# Nanobody recognition of a NOT2/NOT3/NOT5 C-terminal domain: a substitution study

A phenylalanine in a loop of the target gave this binding site its character: an aromatic side chain available to a binder, followed directly by a polar stretch of asparagine, glycine and serine. Around it lay strands carrying further hydrophobic and aromatic residues. The target was a NOT2/NOT3/NOT5 C-terminal domain-containing protein from Ochrophyta; proteins of this family are known as components of the CCR4-NOT complex, which acts in mRNA decay.

Target sequence: MQPPALKTGHLQQFQPETLFYIFYAMPKDVLQAYAAQELYTREWRYHGDLKLWFKRAGPADGIPAQPSNGQQYLYFDINSWEKRLFNGSMNQNVTGGFLTDEDVRVRFVST

The binder was a nanobody, a single antibody domain that contacts its target mainly through three loops, CDR1 to CDR3, supported by a framework. Residues of both chains are numbered sequentially along the sequences shown.

Starting binder sequence: QVQLQESGGGLVQAGGSLRLSCAASGNIDSSDIMGWYRQAPGKEREFVAAIISRRNTRYADSVKGRFTISRDNAKNTVYLQMNSLKPEDTAVYYCASLTDGYWGQGTQVTVSS

The two are predicted to dock like this:
């Protein structure tokens, strides 16, 4: 898949899978940083230790809002290239690896 | 529910090797993200390694090239091979099913100089 055009405003029109492709296939490119920021706008979060993207699961993802489901997450599975359910608890040991918005800007634009 | 039990810790001289095992009781999905964390005295628990799939592993910078995580799905077991051990690796090592949120009780690793 070829990278998108240089105009960054177009990233907000891309499907999530295209943003993930840009992010993983274009390291050290400004488009990687823009894709990461767009994913953050869509409420995805990047885990710096696991190098995976997570998002809170909800009814729009086919996950009913029930107390027994708790705080469920999706992650983007880089092996199957699709979203998958992550049933694990997002406790401090796991959430400590998520980058802040500031960390994302520094980490992926530090050229 | 799943219980995780670490084994293989102990005392070893610097430069030596240890292999930690994490046996799971109960059903663990082969696609589960499994990992190792460690906690040294007076420090916060820190990431060591994770296995997302057989061919997708992650390592903290401090252990890259020295530690290898692997899993045997038939035995429901995750391993951490630790080579070229340093005193700084001294910690309690915890196995975790990150996808399901289960944690083991930990196994002590002490590396003497």
């Amino acid at each position: 898949m070829q990278p998108p055009a240089l105009k960054t405003g177009h990233l907000q029109q891309f499907q999530p899978e295209t943003l993930f492709y840009i992010f993983y296939a274009m390291p050290k490119d400004v488009l990687q940083a823009y894709a990461a920021q767009e994913l953050y706008t869509r409420e995805w979060r990047y885990h710096g230790d696991l190098k995976l993207w997570f998002k809170r699961a909800g009814p729009a993802d086919g996950i009913p809002a029930q107390p027994s489901n708790g705080q469920q997450y999706l992650y983007f599975d880089i092996n199957s290239w699709e979203k998958r359910l992550f049933n694990g608890s997002m406790n401090q040991n796991v959430t400590g690896g998520f980058l802040t918005d500031e960390d994302v800007r520094v980490r992926f634009v530090s050229t | 529910q799943v219980q995780l039990q670490e084994s293989g810790g102990g005392l070893v001289q610097a430069g030596g090797s240890l292999r930690l095992s994490c046996a799971a009781s109960g059903n663990i999905d082969s696609s589960d993200i499994m990992g190792w964390y460690r906690q040294a005295p007076g420090k916060e628990r820190e990431f060591v390694a994770a296995i997302i799939s057989r061919r997708n592993t992650r390592y903290a910078d401090s252990v890259k090239g020295r530690f290898t995580i692997s899993r045997d799905n038939a035995k429901n077991t995750v391993y951490l091979q630790m080579n070229s051990l340093k005193p700084e690796d001294t910690a309690v090592y915890y196995c975790a099913s990150l996808t399901d949120g289960y944690w083991g009780q930990g196994t002590q690793v002490t590396v003497s100089s």

The phenylalanine is target F86, which binder T99 (CDR3) packed against at the outset. Nearby, I33 (CDR1) lay on target Y75, I52 (CDR2) on L52 and L98 (CDR3) on L50. S31 hydrogen-bonded to R84, S53 and N56 to N79, and R58 to the backbone of L50.

Structures and outcomes alike were computed by a model and never measured at the bench. Each design was compared with the incumbent, the best design up to that point.

## 1. D100N

The D100N design, in short, was predicted to bind the target better than the incumbent. Position 100 lies in CDR3, where both the aspartate and its replacement made only slight contact with target N87 and G88. The substitution removed a negative charge, but no charged partner explained the gain. Elsewhere, framework Y37 came to pack on target N93, which may have contributed. N100 was carried forward.

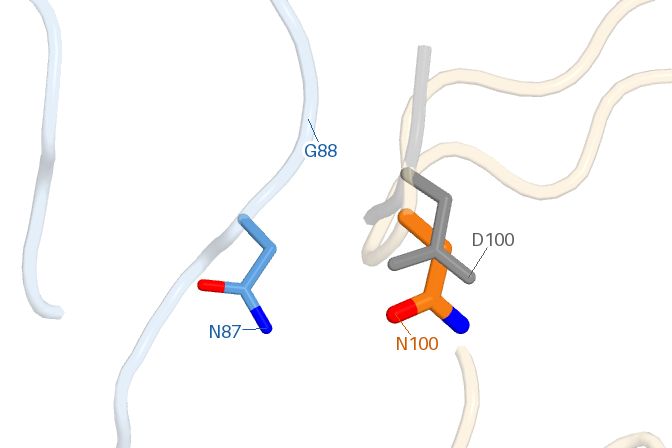
Close-up of D100N with target residues N87 and G88; the old side chain is gray, the new one orange and the target's residues blue. These views use one predicted model apiece and draw its polar contacts as dashes; the discussion ignores those that don't recur across predictions.

## 2. N56L

The predicted grip of the N56L design on the target neither tightened nor loosened. In CDR2, N56 had hydrogen-bonded to target N79; L56 instead packed on neighbouring I78. A polar contact was thus exchanged for a hydrophobic one, and the two probably offset each other. The incumbent kept N56.

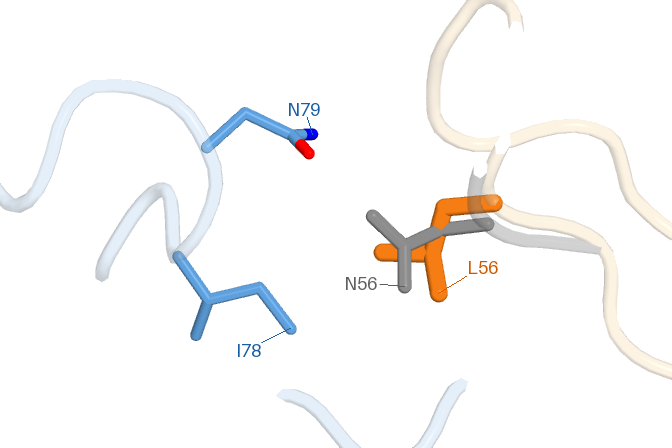
Close-up of N56L with target residues I78 and N79.

## 3. S53A, N56G and G101A

The binder bearing S53A, N56G and G101A was predicted to stick to the target far worse than the incumbent. S53 and N56, both in CDR2, had each hydrogen-bonded to target N79, while G101 in CDR3 lay only lightly against G88 and S89. The model could not place the new design with confidence, so its contacts could not be read. Alanine and glycine side chains cannot form the lost hydrogen bonds, a plausible cause, but the substitutions were not separated. All three were dropped.

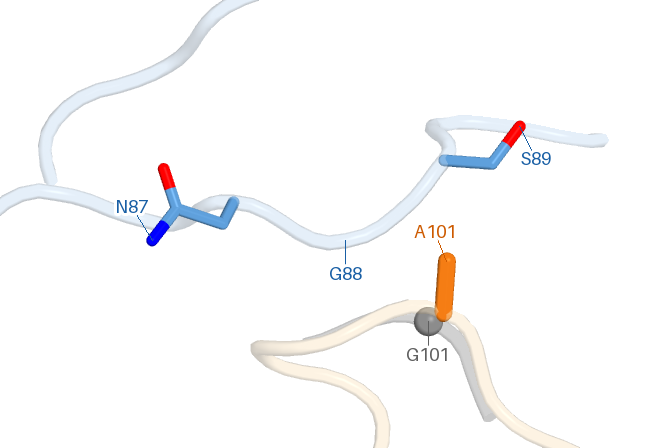
Close-up of G101A, laid onto the earlier design's pose, with target residues N87, G88 and S89.

## 4. R58N

R58N, within the CDR2 part of the binding region, had a neutral influence on predicted binding. R58 had hydrogen-bonded to the backbone of target L50 and packed on L50 and K51. N58 retained the hydrogen bond and the packing on K51 but lost the packing on L50. Retention of a polar side chain able to hydrogen-bond probably explains why the shorter residue was tolerated. R58 remained in the incumbent.

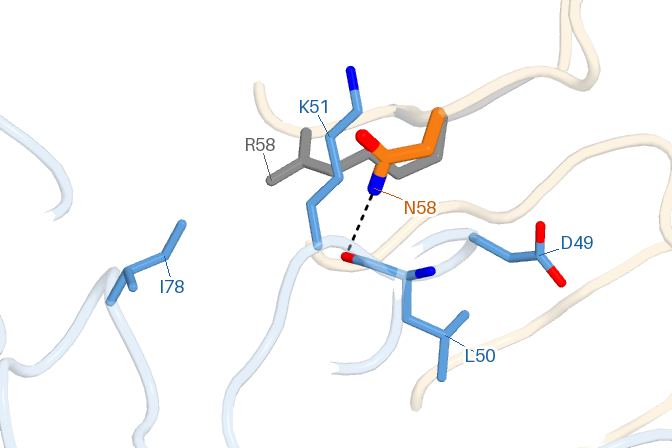
Close-up of R58N with target residues D49, L50, K51 and I78.

## 5. S31Y, R58F and T99I

The design combining S31Y, R58F and T99I was, put plainly, predicted to bind the target far worse. In the incumbent, S31 (CDR1) hydrogen-bonded to target R84, and R58 bonded to the backbone of L50. T99 (CDR3) packed on Y75 and F86 and shared backbone hydrogen bonds with N87 and G88. No trustworthy placement emerged for the new design. Each substitution replaced a polar residue with a bulkier, more hydrophobic one, which may have suited these polar contacts poorly; which of them did the damage was not resolved. None was kept.

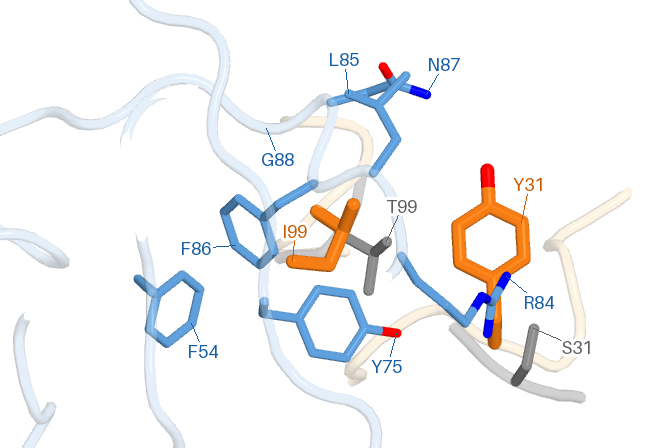
Close-up of T99I and S31Y, laid onto the earlier design's pose, with target residues including Y75, R84, F86, N87 and G88.

## 6. T99H

The predicted grip of the T99H design on the target loosened greatly. This substitution stood alone, so the loss belonged to position 99 itself. The threonine had sat in CDR3 against target Y75 and F86, its backbone bonded to N87 and G88. With histidine the model settled on no dependable arrangement. The larger ring may not have fitted where the compact threonine had, though no contacts were available to confirm this. T99 was retained.

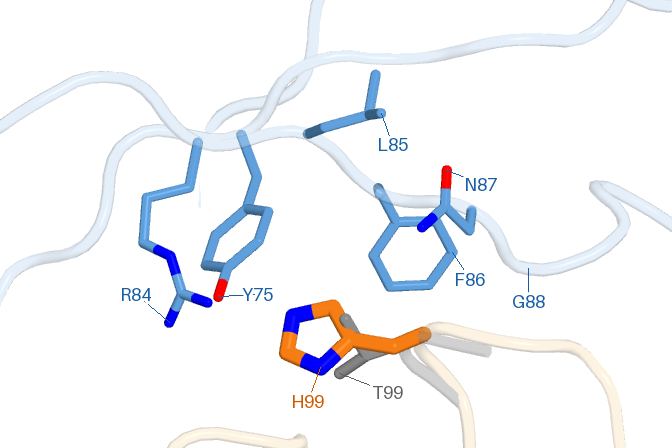
Close-up of T99H, laid onto the earlier design's pose, with target residues including Y75, F86, N87 and G88.

## 7. L98F

The binder bearing L98F was predicted to stick to the target better than the incumbent. In CDR3, L98 had packed on target L50 and F86. F98 packed on H47, L50 and N93, and its backbone hydrogen-bonded to N91. The whole pose shifted: I33 moved from Y75 to L50 and F86, Y37 exchanged its packing on N93 for a hydrogen bond to D49, and S31 lost its bond to R84. The larger aromatic side chain probably filled this part of the site more fully. F98 joined N100 in the incumbent.

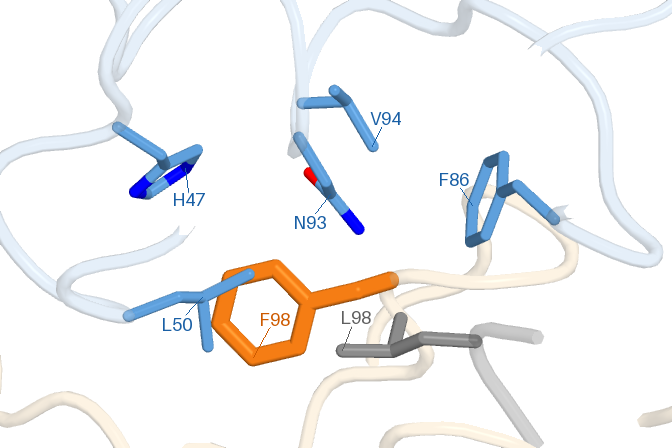
Close-up of L98F with target residues H47, L50, F86, N93 and V94.

## 8. S97I

S97I, within the CDR3 part of the binding region, strongly disfavored predicted binding to the target. S97 had contributed a hydrogen bond from its backbone to target N93. With isoleucine the model reached no firm placement. The serine side chain had no recorded target contact of its own, so the contacts did not explain the loss; the bulkier side chain may have disturbed the loop. S97 stayed.

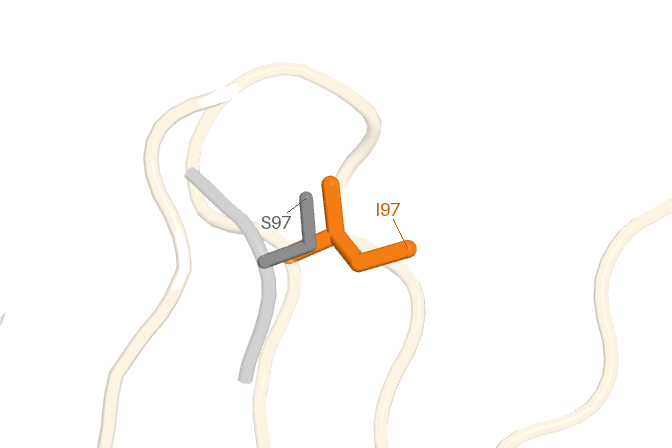
Close-up of S97I, with no target residue close enough to be drawn.

## 9. T99W, N100G and Y102N

The design bearing T99W, N100G and Y102N was, in brief, predicted to bind the target worse. All three positions lie in CDR3. W99 packed broadly on target F54, Y73, F86 and M90, whereas T99 had offered a backbone hydrogen bond to S89. G100, like N100, made only marginal contact. N102 lost the backbone hydrogen bond that Y102 had made to N93. The pose shifted again, costing I33 its packing on F86 and Y37 its contacts with D49. Accommodating the large tryptophan may have forced that shift, but the substitutions were not tested apart. The incumbent was unchanged.

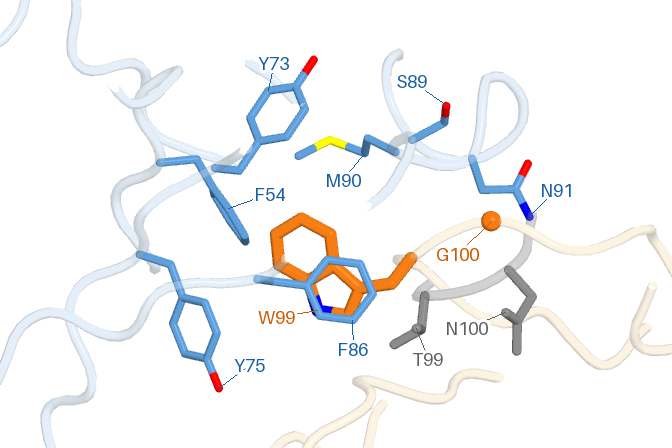
Close-up of T99W and N100G with target residues including F54, Y73, F86, M90 and N91.

## 10. R58T, T99S and N100Y

The predicted grip of the design carrying R58T, T99S and N100Y neither tightened nor loosened. T58 kept the packing on target L50 but lost the hydrogen bond to its backbone and the packing on K51. S99 preserved the backbone bond with S89 and added a side-chain bond to the backbone of N87. Y100 touched N91 as lightly as N100 had. Binder D29 and S31 also gained hydrogen bonds to N87. These new polar contacts may have compensated for those lost at position 58. None of the three was adopted.

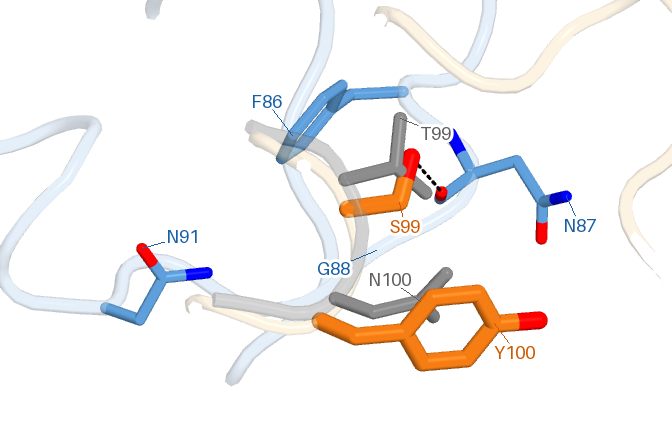
Close-up of T99S and N100Y with target residues F86, N87, G88 and N91.

## 11. R55G

The binder bearing R55G was predicted to stick to the target as well as the incumbent. R55, in CDR2, had only grazed target N79, and G55 did much the same. Removing a long, charged side chain that held no firm contact would be expected to matter little. The incumbent kept R55 at this stage.

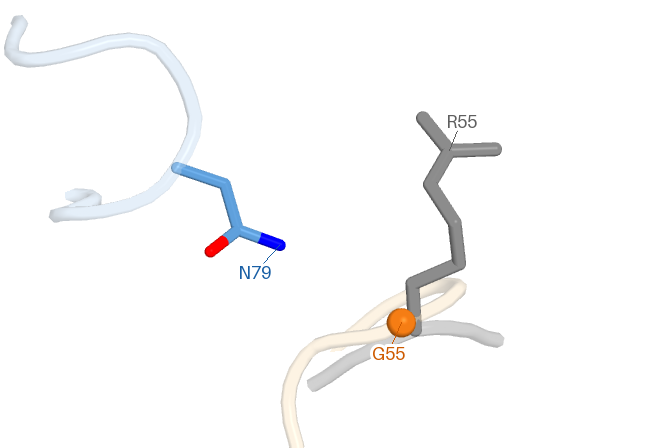
Close-up of R55G with target residue N79.

## 12. R58L

R58L, within CDR2, strongly disfavored predicted binding to the target. R58 had again been bonded to the backbone of target L50 while packing on L50 and K51. No reliable pose was obtained for L58. Leucine has no polar group with which to replace the hydrogen bond, a likely contributor, although R58T had lost that bond without apparent cost in its own combination. R58 was kept.

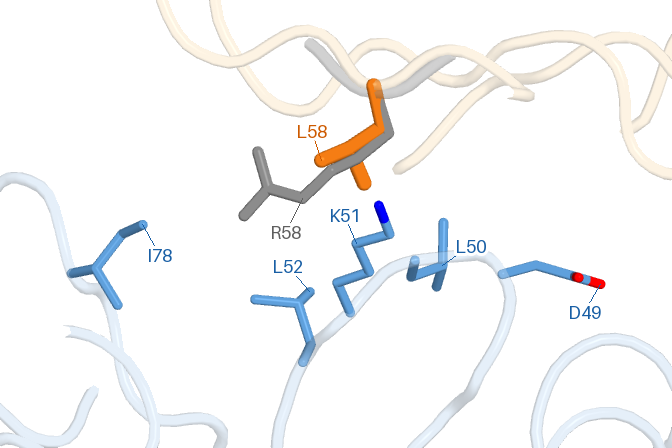
Close-up of R58L, laid onto the earlier design's pose, with target residues D49, L50, K51, L52 and I78.

## 13. S31I, I33F and R55G

The design combining S31I, I33F and R55G was, on balance, predicted to bind the target better. I33 had packed on target L50 and F86; F33 packed on L52, Y75 and F86. Neither I31 nor G55 held a steady target contact. Elsewhere I52 gained packing on L50 and N56 regained its bond to N79, although R54 now lay near the like-charged R84. The aromatic side chain at position 33 suited its aromatic neighbours and probably helped, but the combination did not isolate it. All three substitutions were carried forward.

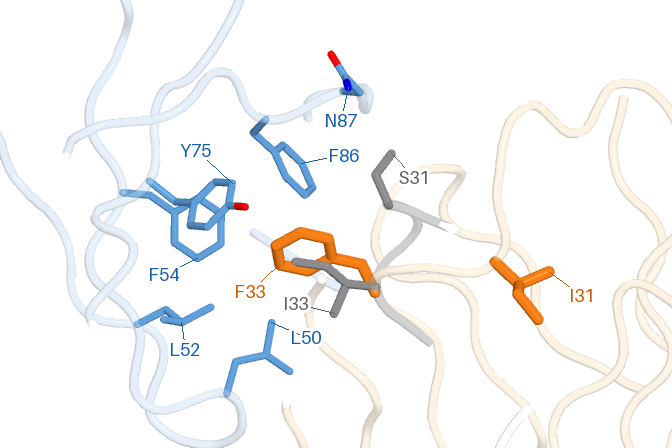
Close-up of I33F and S31I with target residues including L50, L52, Y75, F86 and N87.

## 14. F33L

The predicted grip of the F33L design on the target loosened. L33 still packed on target F86 but no longer on L52 or Y75. N56 lost its hydrogen bond to N79, while the close approach of R54 to R84 also disappeared. The smaller, non-aromatic side chain probably covered less of the hydrophobic surface. F33 remained.

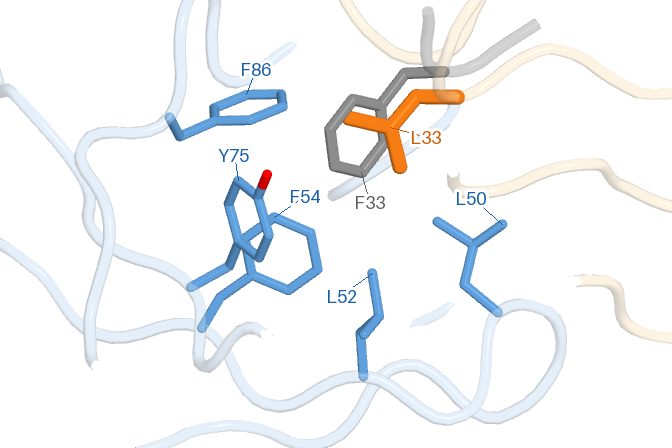
Close-up of F33L with target residues L50, L52, F54, Y75 and F86.

## 15. F98L

The binder bearing F98L was predicted to stick to the target far worse than the incumbent. L98 retained the packing on target L50 and N93 and the backbone bond to N91. The recorded losses lay elsewhere: Y37 left D49, and I52 left L50. Leucine's smaller bulk may have supported the surrounding arrangement less well, though the contacts only partly explained so large a drop. F98 was retained.

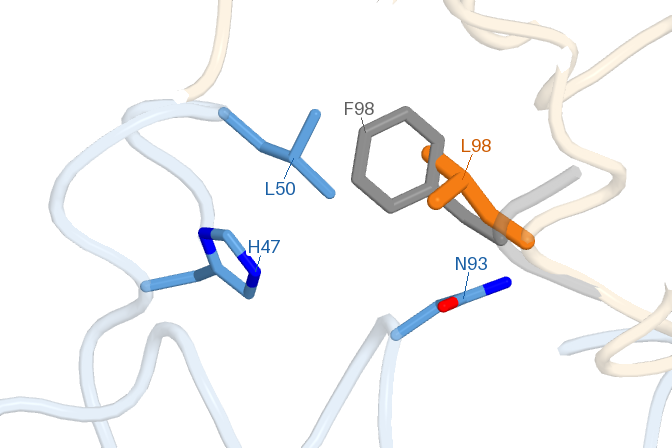
Close-up of F98L with target residues H47, L50 and N93.

## 16. S53G

S53G, within CDR2, had a neutral influence on predicted binding to the target. S53 had hydrogen-bonded to target Y75, and G53, lacking a side chain, merely brushed it. R54 meanwhile gained packing on R84, which may have offset the lost bond. The incumbent kept S53.

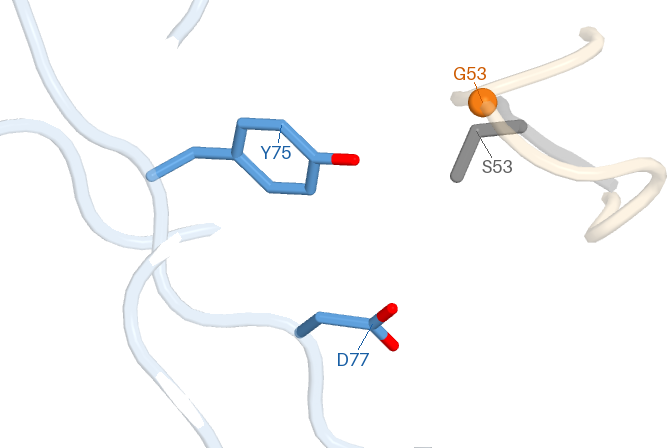
Close-up of S53G with target residues Y75 and D77.

## 17. I52L

The I52L design, simply stated, was predicted to bind the target about the same. I52, in CDR2, had packed on target L50 and L52; L52 of the binder kept only the contact with the target's own L52. The two side chains are similar in size and equally hydrophobic, which probably explains the small effect. I52 stayed.

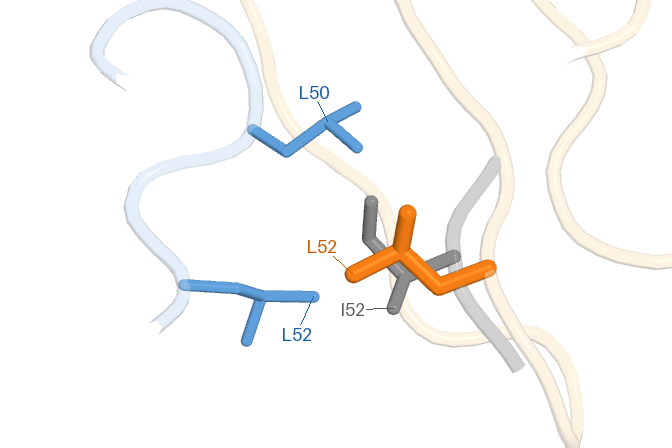
Close-up of I52L with target residues L50 and L52.

## 18. F98S

The predicted grip of the F98S design on the target loosened greatly. F98 had packed on target L50 and N93, with its backbone bonded to N91. The model gave no confident placement once serine took over. A small polar side chain could not replace the hydrophobic bulk, the likeliest reason for the loss. F98 was kept.

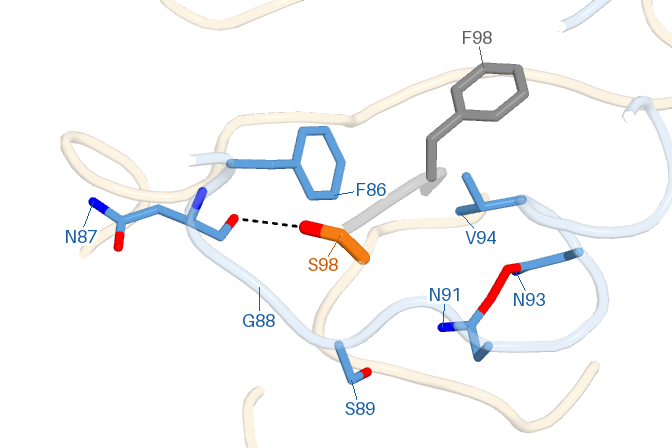
Close-up of F98S with target residues including F86, S89, N91, N93 and V94.

## 19. N56S

The binder bearing N56S was predicted to stick to the target as well as the incumbent. S56 maintained the hydrogen bond to target N79 that N56 had made. Both side chains are polar and can hydrogen-bond, which fits the unchanged outcome. N56 remained.

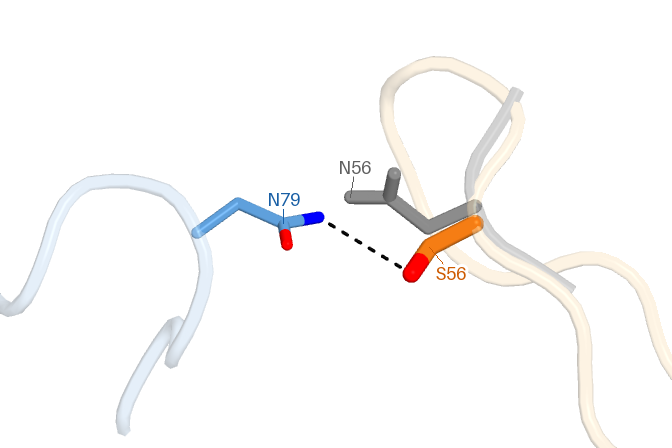
Close-up of N56S with target residue N79.

## The best design

The best design was therefore the one established by S31I, I33F and R55G on top of D100N and L98F. It was predicted to bind far better than the starting binder, with moderate confidence in its modelled interface.

Best binder sequence: QVQLQESGGGLVQAGGSLRLSCAASGNIDSIDFMGWYRQAPGKEREFVAAIISRGNTRYADSVKGRFTISRDNAKNTVYLQMNSLKPEDTAVYYCASFTNGYWGQGTQVTVSS

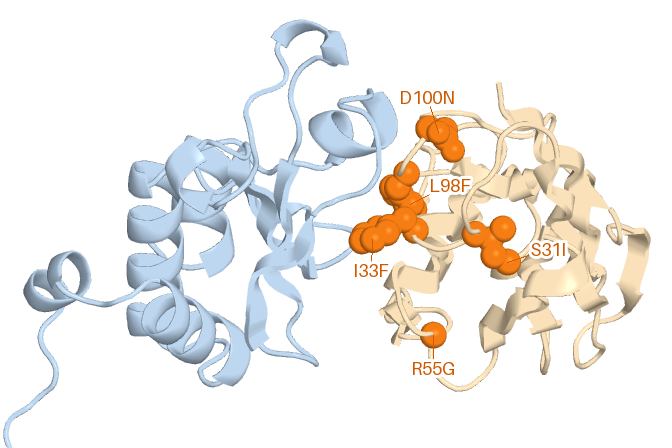
The whole final complex, with the target pale blue, the binder pale orange and the side chains that differ from the start as orange spheres.

## What this target wants from a binder

The predictions favored a hydrophobic centre framed by polar and backbone contacts. Position 98 mattered most clearly: phenylalanine was preferred over leucine in both directions of exchange, and serine fared very poorly. Position 33 also favored phenylalanine over leucine, against target L52, Y75 and F86. Position 52 needed a hydrophobic side chain, with isoleucine and leucine equivalent.

At position 99 a small hydroxyl-bearing residue appeared best. Threonine served well and serine was tolerated in combination, whereas histidine was strongly disfavored; isoleucine and tryptophan appeared only in combinations that failed. S97 was best left alone, since isoleucine there was very costly.

Position 58 accepted arginine or asparagine, and threonine in combination, but not leucine; phenylalanine there remained unisolated. Position 56 was permissive, accepting asparagine, serine or leucine, and position 53 accepted glycine. The failure of S53A, N56G and G101A together therefore remained unexplained. Position 55 tolerated loss of its arginine, and position 100 favored asparagine over aspartate for reasons the contacts did not reveal.

For further designs, the predictions favor keeping the aromatic residues at 33 and 98, the compact residues at 97 and 99, and a polar residue at 58. They advise against bulky replacements at 97 and 99 and against shrinking the side chain at 98.